# A three-helix minibinder against a BlaI/MecI/CopY regulator

The starting design is a 92-residue minibinder that lays its long first helix across a BlaI/MecI/CopY family transcriptional regulator from Acidobacteriota.

Starting binder: SDAAAEFEAKLSAMMDDFDFLNDIANVLIVLVKKNADDEEKAEETVAKIKAIKEDMHKDEEKILASLEKNGNTDDTPKVAKKNLKRLVKAVQ

Target: MTKLELELMQIIWRIGAGTVSAVQAELGRPLAYTTVQTMLNILERKGKLRRELEGRAYVYSARVTEAKALGQGVRDLIDRMFGGSSEELVMSLLKNGDIDAARLAELTRRFDEEAKKS

The two are predicted to dock like this:
């Protein structure tokens, strides 16, 4: 999760749930409405948020608590994965200095699968 | 319509690339700490990786600004490759 994504998640965790306009109003900087809307929809598609239609507008809420997201950090998932094949992919990246799309996709897929198990 | 779909596709692709780079950086931090023989060298390497993560955040913000202003994310592949090479070099 990038700092940009975390910024939006931290707003949602603080306010509980919000429309695009409510999240936009809580940002300390000028992002366009369509940018905020698209980012929230991307986060919903990635399973970080859920949305429900309430009247005329979608209301976004977190699928994960802040405590769970912080406590389940990449370190814990990587520690579980190092007994498997994910270490080989990462070590290949270290040795070669170049990366191909298939190796990147495999690491991403395994990380997402391990996140779902917990 | 087509313009909105193109904006969403570009923003999604940019966010996916930086999300993946950030995940790689976090994996490397864990690997460096797990495999450390020398704690001082490991701390130095982790600090390099964290500095690269800050630079990636600044790069992401610049590309977001370009997307909002001009609809342009063309620099994303070049920036992503640059940051990946820096991460790999930091741990060598």
């Amino acid at each position: 999760m990038t700092k940009l994504e975390l910024e939006l998640m931290q707003i949602i965790w603080r306010i509980g749930a919000g429309t695009v306009s409510a999240v936009q109003a809580e940002l300390g900087r000028p992002l366009a409405y369509t940018t905020v809307q698209t980012m929230l929809n991307i986060l919903e598609r990635k399973g970080k948020l859920r949305r429900e239609l309430e009247g005329r507008a979608y209301v976004y809420s977190a699928r994960v608590t802040e405590a769970k997201a912080l406590g389940q950090g990449v370190r814990d998932l990587i520690d579980r994965m190092f007994g498997g094949s994910s270490e080989e992919l990462v070590m290949s990246l270290l040795k070669n200095g170049d990366i191909d799309a298939a190796r990147l996709a495999e690491l991403t897929r395994r990380f997402d699968e391990e996140a779902k198990k917990s | 319509s087509d313009a909105a779909a193109e904006f969403e596709a570009k923003l999604s692709a940019m966010m996916d690339d930086f999300d993946f780079l950030n995940d790689i950086a976090n994996v490397l931090i864990v690997l460096v700490k797990k495999n450390a023989d020398d704690e001082e060298k490991a701390e130095e390497t982790v600090a390099k990786i964290k500095a690269i993560k800050e630079d990636m955040h600044k790069d992401e913000e610049k590309i977001l600004a370009s997307l909002e202003k001009n609809g342009n994310t063309d620099d994303t592949p070049k920036v992503a490759k640059k940051n990946l090479k820096r991460l790999v070099k930091a741990v060598q």

The binder's helix 1 follows the target helix bearing Thr35, Met39 and Ile42, passes the target's N-terminus and reaches its C-terminal helices. Helix 2 meets target Leu4 and the loop around Arg29, while helix 3 lies near target Leu94.

All structures and outcomes here come from computation, with nothing measured in an assay. Each step mutates the incumbent, the best binder so far, and is compared with it.

## Around the target's N-terminus and nearby surfaces

Binder Asn22, on helix 1, hydrogen-bonds to the backbone of target Met1 and rests against Thr2. Does N22D strengthen binding?

Yes, predicted binding is stronger, and N22D joins the incumbent. Aspartate keeps both contacts, so the gain may come from placing a negative charge near the target's amino terminus and Lys3.

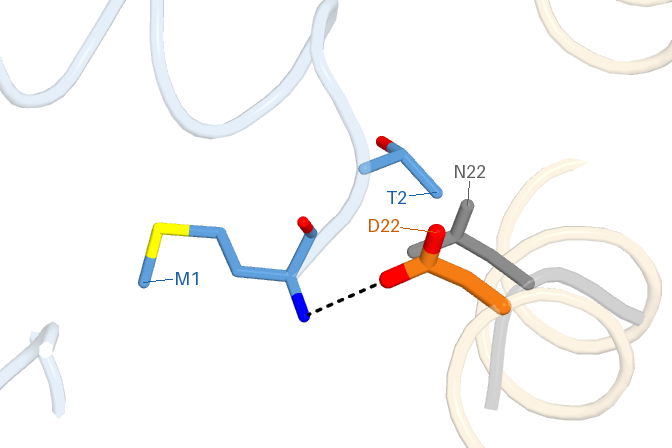
N22D beside target Met1 and Thr2, with the old side chain gray, the new one orange and target residues blue. These views use one predicted model apiece and draw its polar contacts as dashes; the description keeps to bonds found in a majority of the models.

Binder Ser12 grazes target Ile42 and Arg45, while Glu61, on helix 2, pairs with target Arg29 near the like-charged Glu7. Does S12N+E61R weaken binding?

Yes, greatly, according to the prediction. Asn12 rests on target Ile42, and Arg61 pairs with target Glu7 but lies against Arg29. One charge conflict apparently replaces another, though either mutation could be responsible.

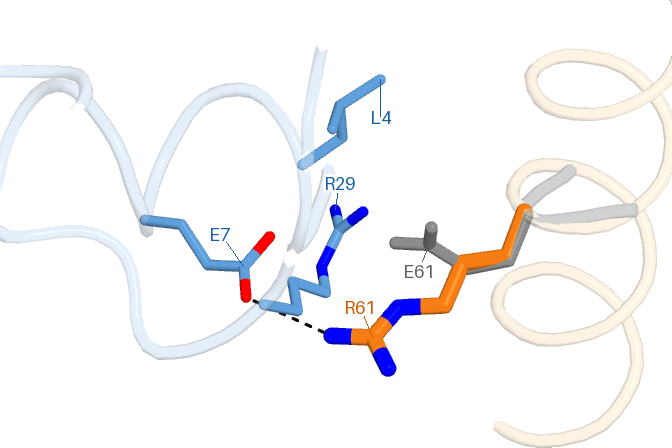
E61R with target Leu4, Glu7 and Arg29.

Farther along helix 1, binder Asn26 brushes target Leu77, and binder Lys34 has no lasting partner. Is binding better after N26F+K34L, or not?

It is predicted to be far worse. The binder can no longer be placed reliably, so contacts cannot say which mutation does the harm.

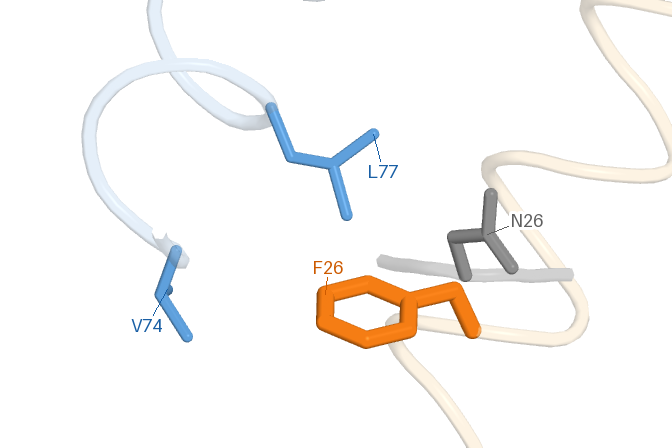
N26F with target Val74 and Leu77.

Binder Glu61 still forms its salt bridge with target Arg29, close to Glu7. True or false: would E61L cost the binder some binding?

False; it gains predicted binding, and E61L is carried forward. Leucine lies against target Arg29. It probably relieves the repulsion from Glu7 without introducing one from Arg29, an advantage of a neutral side chain between opposite charges.

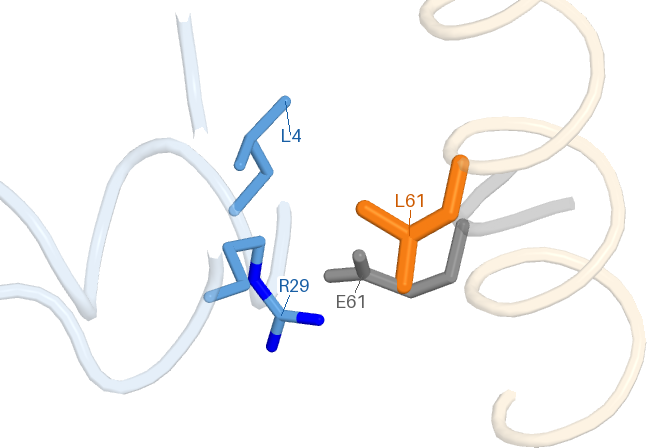
E61L with target Leu4 and Arg29.

Binder Met15, on helix 1, sits among target Glu5, Met39 and Ile42. What does M15F do to affinity?

It lowers the computed affinity. The ring keeps those neighbors and adds target Leu4, but the binder shifts, losing distant contacts with target Leu94 and Thr108. Flexible methionine may fit where a rigid ring forces the partners to adjust.

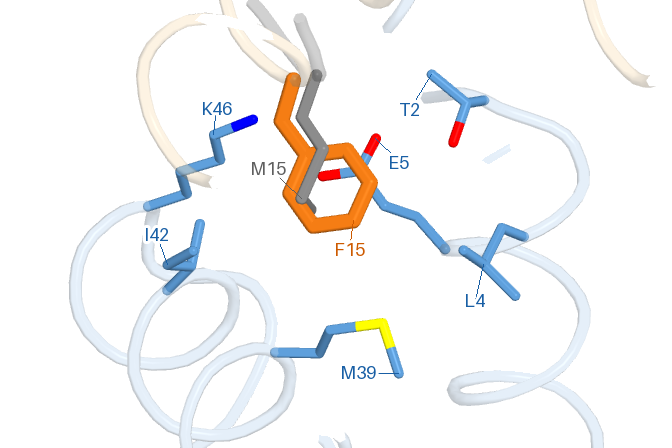
M15F among target Leu4, Glu5, Met39 and Ile42.

Binder Asp22 touches target Thr2, and Glu60, on helix 2, touches target Leu4. Does D22A+E60A strengthen binding?

No, modelled binding gets much weaker, and no dependable arrangement of the complex emerges. Removing two acids near the target's N-terminus may undo an electrostatic anchor, but their shares cannot be separated.

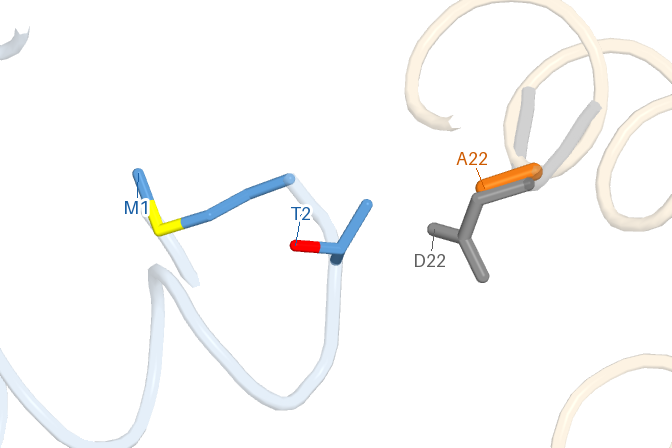
D22A, laid onto the earlier design's pose, with target Met1 and Thr2.

## The Phe111 patch and the Ala32 loop

Binder Asp17, on helix 1, only skims target Phe111, while Leu84, on helix 3, contacts target Leu107 and Phe111. Does D17W+L84A weaken binding?

No, predicted binding looks unaffected, and the incumbent stays. Trp17 settles against target Phe111, and Ala84 meets target Leu104. A gain may offset a loss, or neither position may matter much.

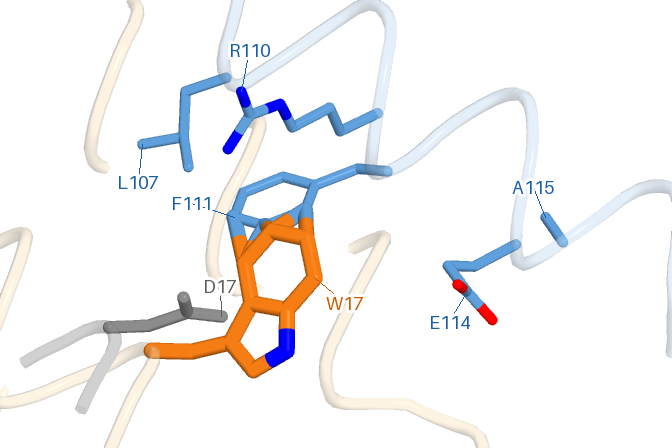
D17W near target Leu107, Arg110, Phe111 and Glu114.

Binder Phe20 leans on target Phe111. Binder Glu68, on helix 2, hydrogen-bonds to target Thr35 and the backbone of Ala32. Is binding better after F20L+E68Q, or not?

It is not; the prediction is worse. Leu20 finds no regular partner and the binder shifts, although Gln68 keeps both hydrogen bonds. A neutral amide may hold them less firmly than a carboxylate, but this pair cannot isolate that effect.

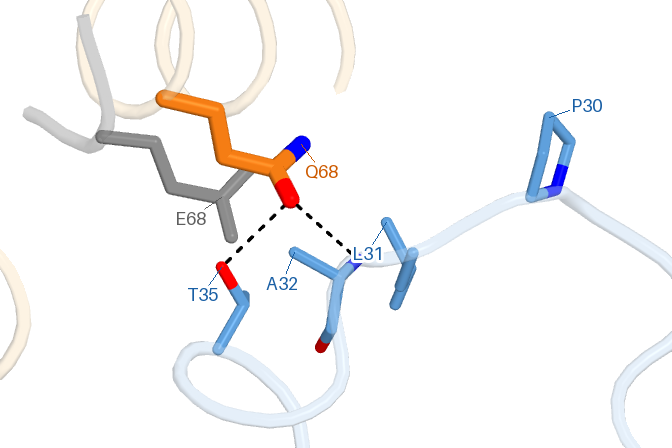
E68Q with target Pro30, Leu31, Ala32 and Thr35.

E68D shortens that same binder glutamate, which reaches target Ala32 and Thr35, while preserving its charge. True or false: would it cost some binding?

True, some predicted binding is lost. Aspartate keeps the hydrogen bonds and touches target Leu31, but binder Glu8 loses its salt bridge to target Arg45. Perhaps the shorter reach tugs the interface out of alignment.

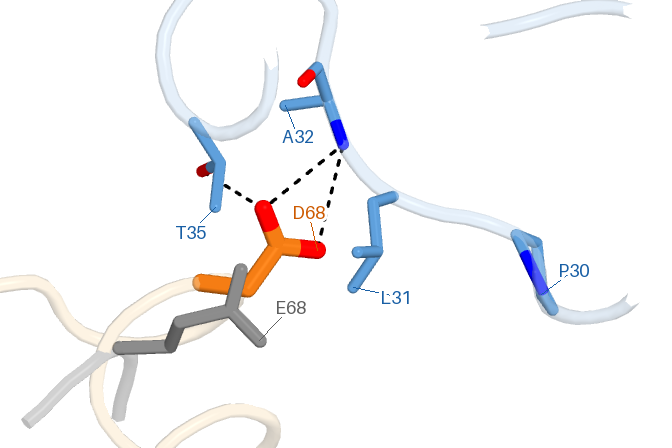
E68D with target Pro30, Leu31, Ala32 and Thr35.

Binder Asp17 lies at the fringe of target Phe111, and Ala65, on helix 2, makes no consistent contact. What does D17A+A65D do to affinity?

It raises the predicted affinity, and both mutations enter the incumbent alongside N22D+E61L. Neither new residue steadily touches the target, so contacts do not explain the gain or credit either one.

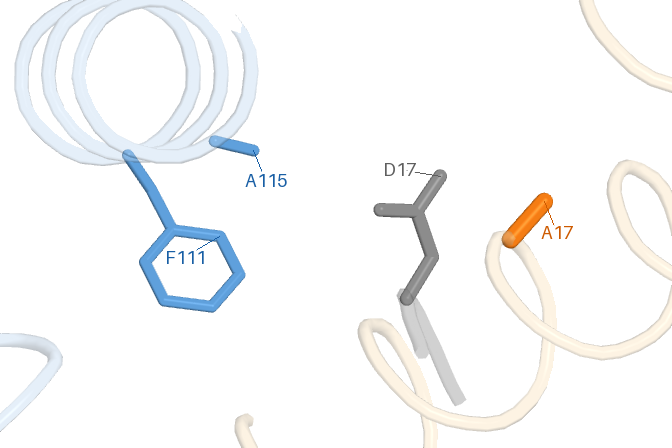
D17A with target Phe111 and Ala115.

## The Met39 helix and the N-terminus

Binder Leu11, on helix 1, nestles against target Thr38 and Met39. Does L11F strengthen binding?

No, computed binding gets far weaker. Phenylalanine also reaches target Thr35 and Ile42, but binder Phe7 loses Thr35, and binder Met15 loses Met39 and Ile42. The ring seems to crowd out its own neighbors.

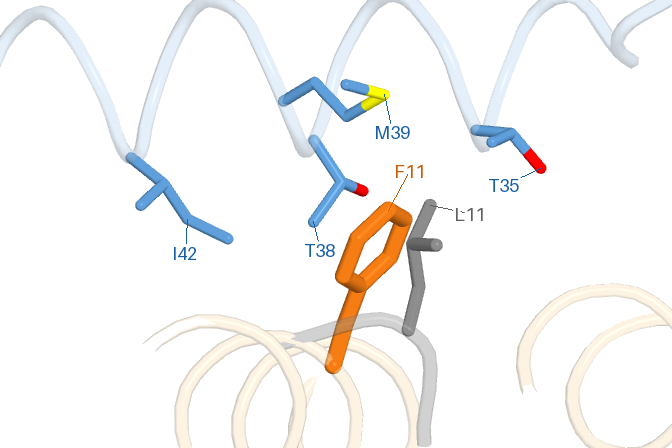
L11F among target Thr35, Thr38, Met39 and Ile42.

L11I+D22P changes both that leucine on target Thr38 and Met39 and the binder aspartate on target Met1 and Thr2. Does it weaken binding?

Yes, the predicted loss is large, and the binder's position becomes uncertain. Proline removes the charge and may disrupt helix 1, while isoleucine branches closer to the backbone and may fit poorly. Either could suffice.

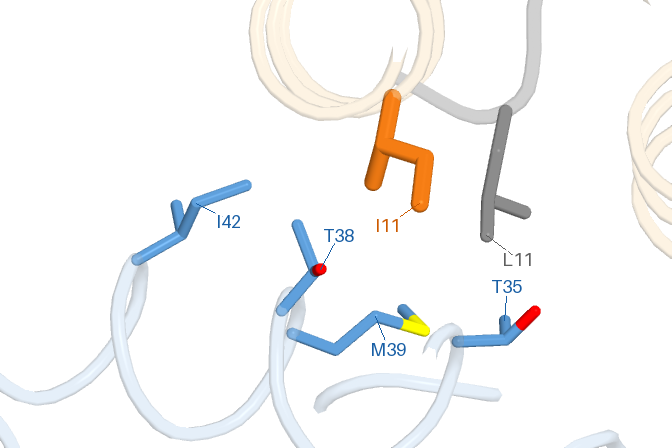
L11I among target Thr35, Thr38, Met39 and Ile42.

Binder Glu8, early in helix 1, touches target Thr38 and forms a salt bridge with Arg45. Is binding better after E8F, or not?

It is much worse in the model. The ring spreads over target Thr38, Ile42 and Arg45, while contacts with target Thr2 and Met81 disappear elsewhere. The added packing probably cannot replace the charge pair.

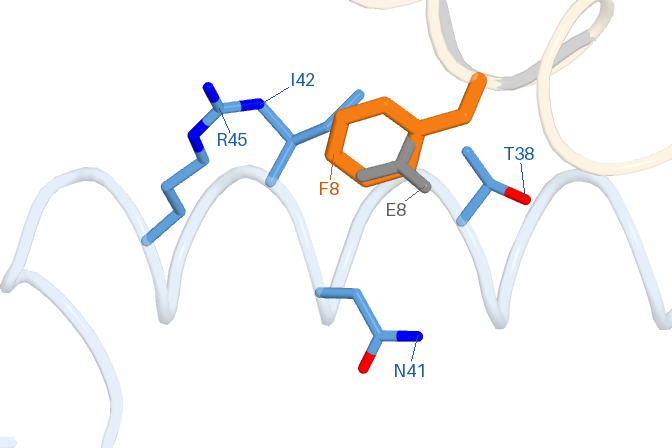
E8F, with the old binder laid onto the new pose, beside target Thr38, Asn41, Ile42 and Arg45.

Binder Asp22 hydrogen-bonds to the backbone of target Met1 and touches Thr2. True or false: would D22F cost some binding?

True, binding is expected to drop. Phe22 lies against target Thr2 and Lys3, and binder Asp23 takes over the bond to Met1. The loss despite this replacement supports a preference for negative charge at position 22.

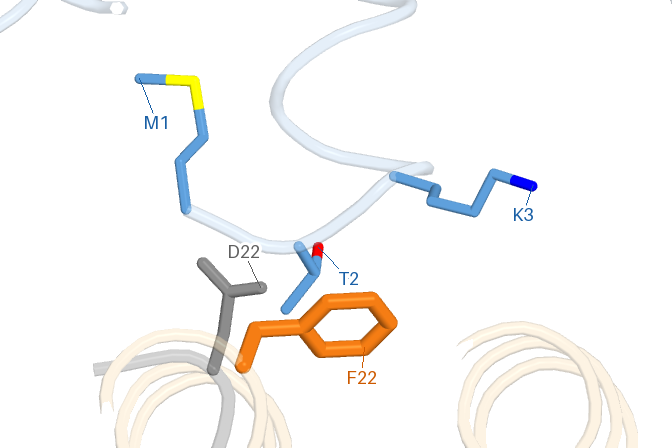
D22F with target Met1, Thr2 and Lys3.

## Across the target's helical surfaces

Binder Phe20, midway along helix 1, contacts target Met81 and Phe111 in the incumbent. What does F20A do to affinity?

It leaves predicted affinity about unchanged, and is not adopted. Alanine holds neither contact, suggesting that the ring contributes less than its packing implies.

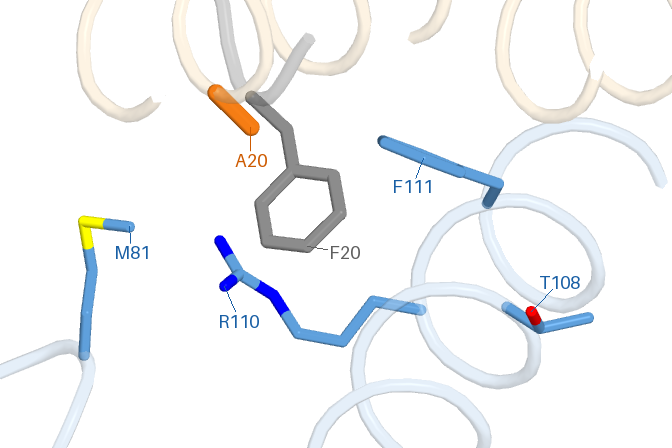
F20A with target Met81, Thr108, Arg110 and Phe111.

L11K puts a charged side chain where binder Leu11 meets target Thr38 and Met39. Does it strengthen binding?

No, predicted binding falls sharply, with no trustworthy placement of the binder. The likely cost is burying a charge against a largely nonpolar surface.

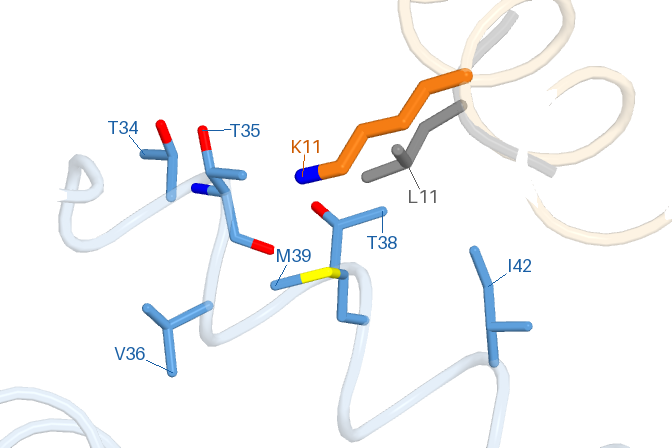
L11K, laid onto the earlier design's pose, near target Thr35, Thr38, Met39 and Ile42.

Binder Asn35, at the end of helix 1, touches target Met91. Does N35W weaken binding?

No, modelled binding is about the same, and the incumbent stands. Tryptophan keeps that contact and adds target Glu88, but extra bulk at this edge appears to bring little.

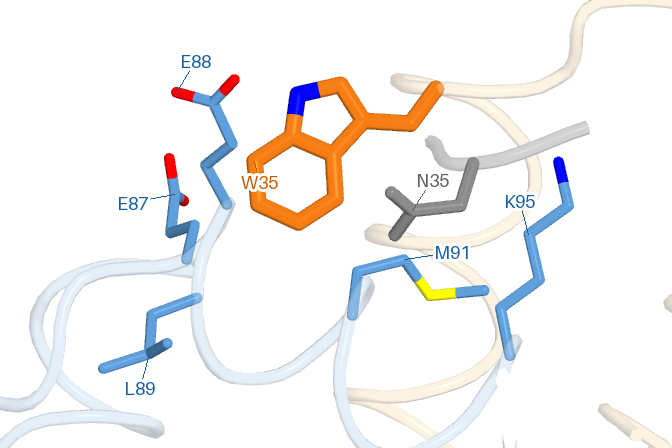
N35W near target Glu87, Glu88, Met91 and Lys95.

F20E replaces the binder ring that lies on target Met81 and Phe111 with an acid. Is binding better afterward, or not?

Not better; the prediction is essentially unchanged, so Phe20 stays. Glu20 has no stable partner, while binder Ile24 picks up target Leu107. This tolerance hints that E68Q drives the loss in F20L+E68Q, although that step uses an earlier incumbent.

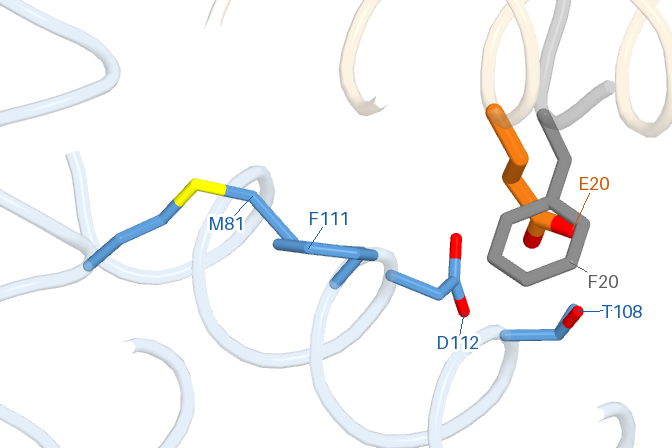
F20E with target Met81, Thr108, Phe111 and Asp112.

## The whole interface

The best design carries D17A+N22D+E61L+A65D and is predicted to bind far better than the start, with a confidently modelled interface.

Final binder: SDAAAEFEAKLSAMMDAFDFLDDIANVLIVLVKKNADDEEKAEETVAKIKAIKEDMHKDELKILDSLEKNGNTDDTPKVAKKNLKRLVKAVQ

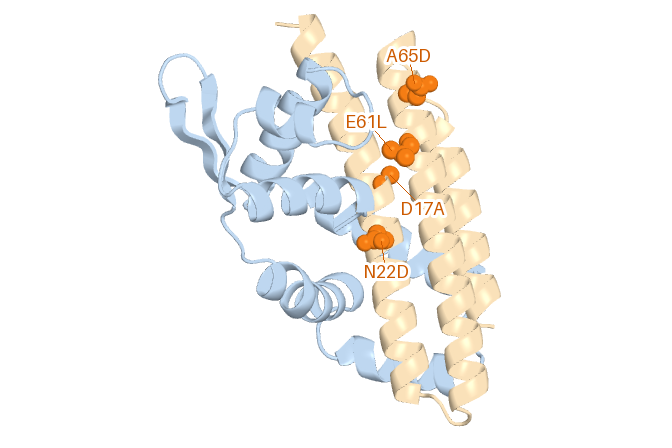
The final complex, with the target pale blue, the binder pale orange and side chains that differ from the start as orange spheres.

The predictions favor a binder that meets the target's Met39 helix with moderately sized nonpolar side chains, Leu11 and Met15, flanked by Glu8 paired with target Arg45. They favor aspartate at binder position 22 beside the target's N-terminus, neutral leucine at 61 against target Arg29, and the full reach of glutamate at 68 for target Ala32 and Thr35. Binder Ala17 and Asp65 are favored as a pair, for unclear reasons.

Binder position 20 tolerates a small or acidic residue, and 35 a bulky one. The changes to avoid, on these predictions, are phenylalanine at 8, 11, 15 or 22, lysine at 11 and a shorter acid at 68. Extra contact is a poor trade when it displaces a neighbor or sacrifices a well-placed charge.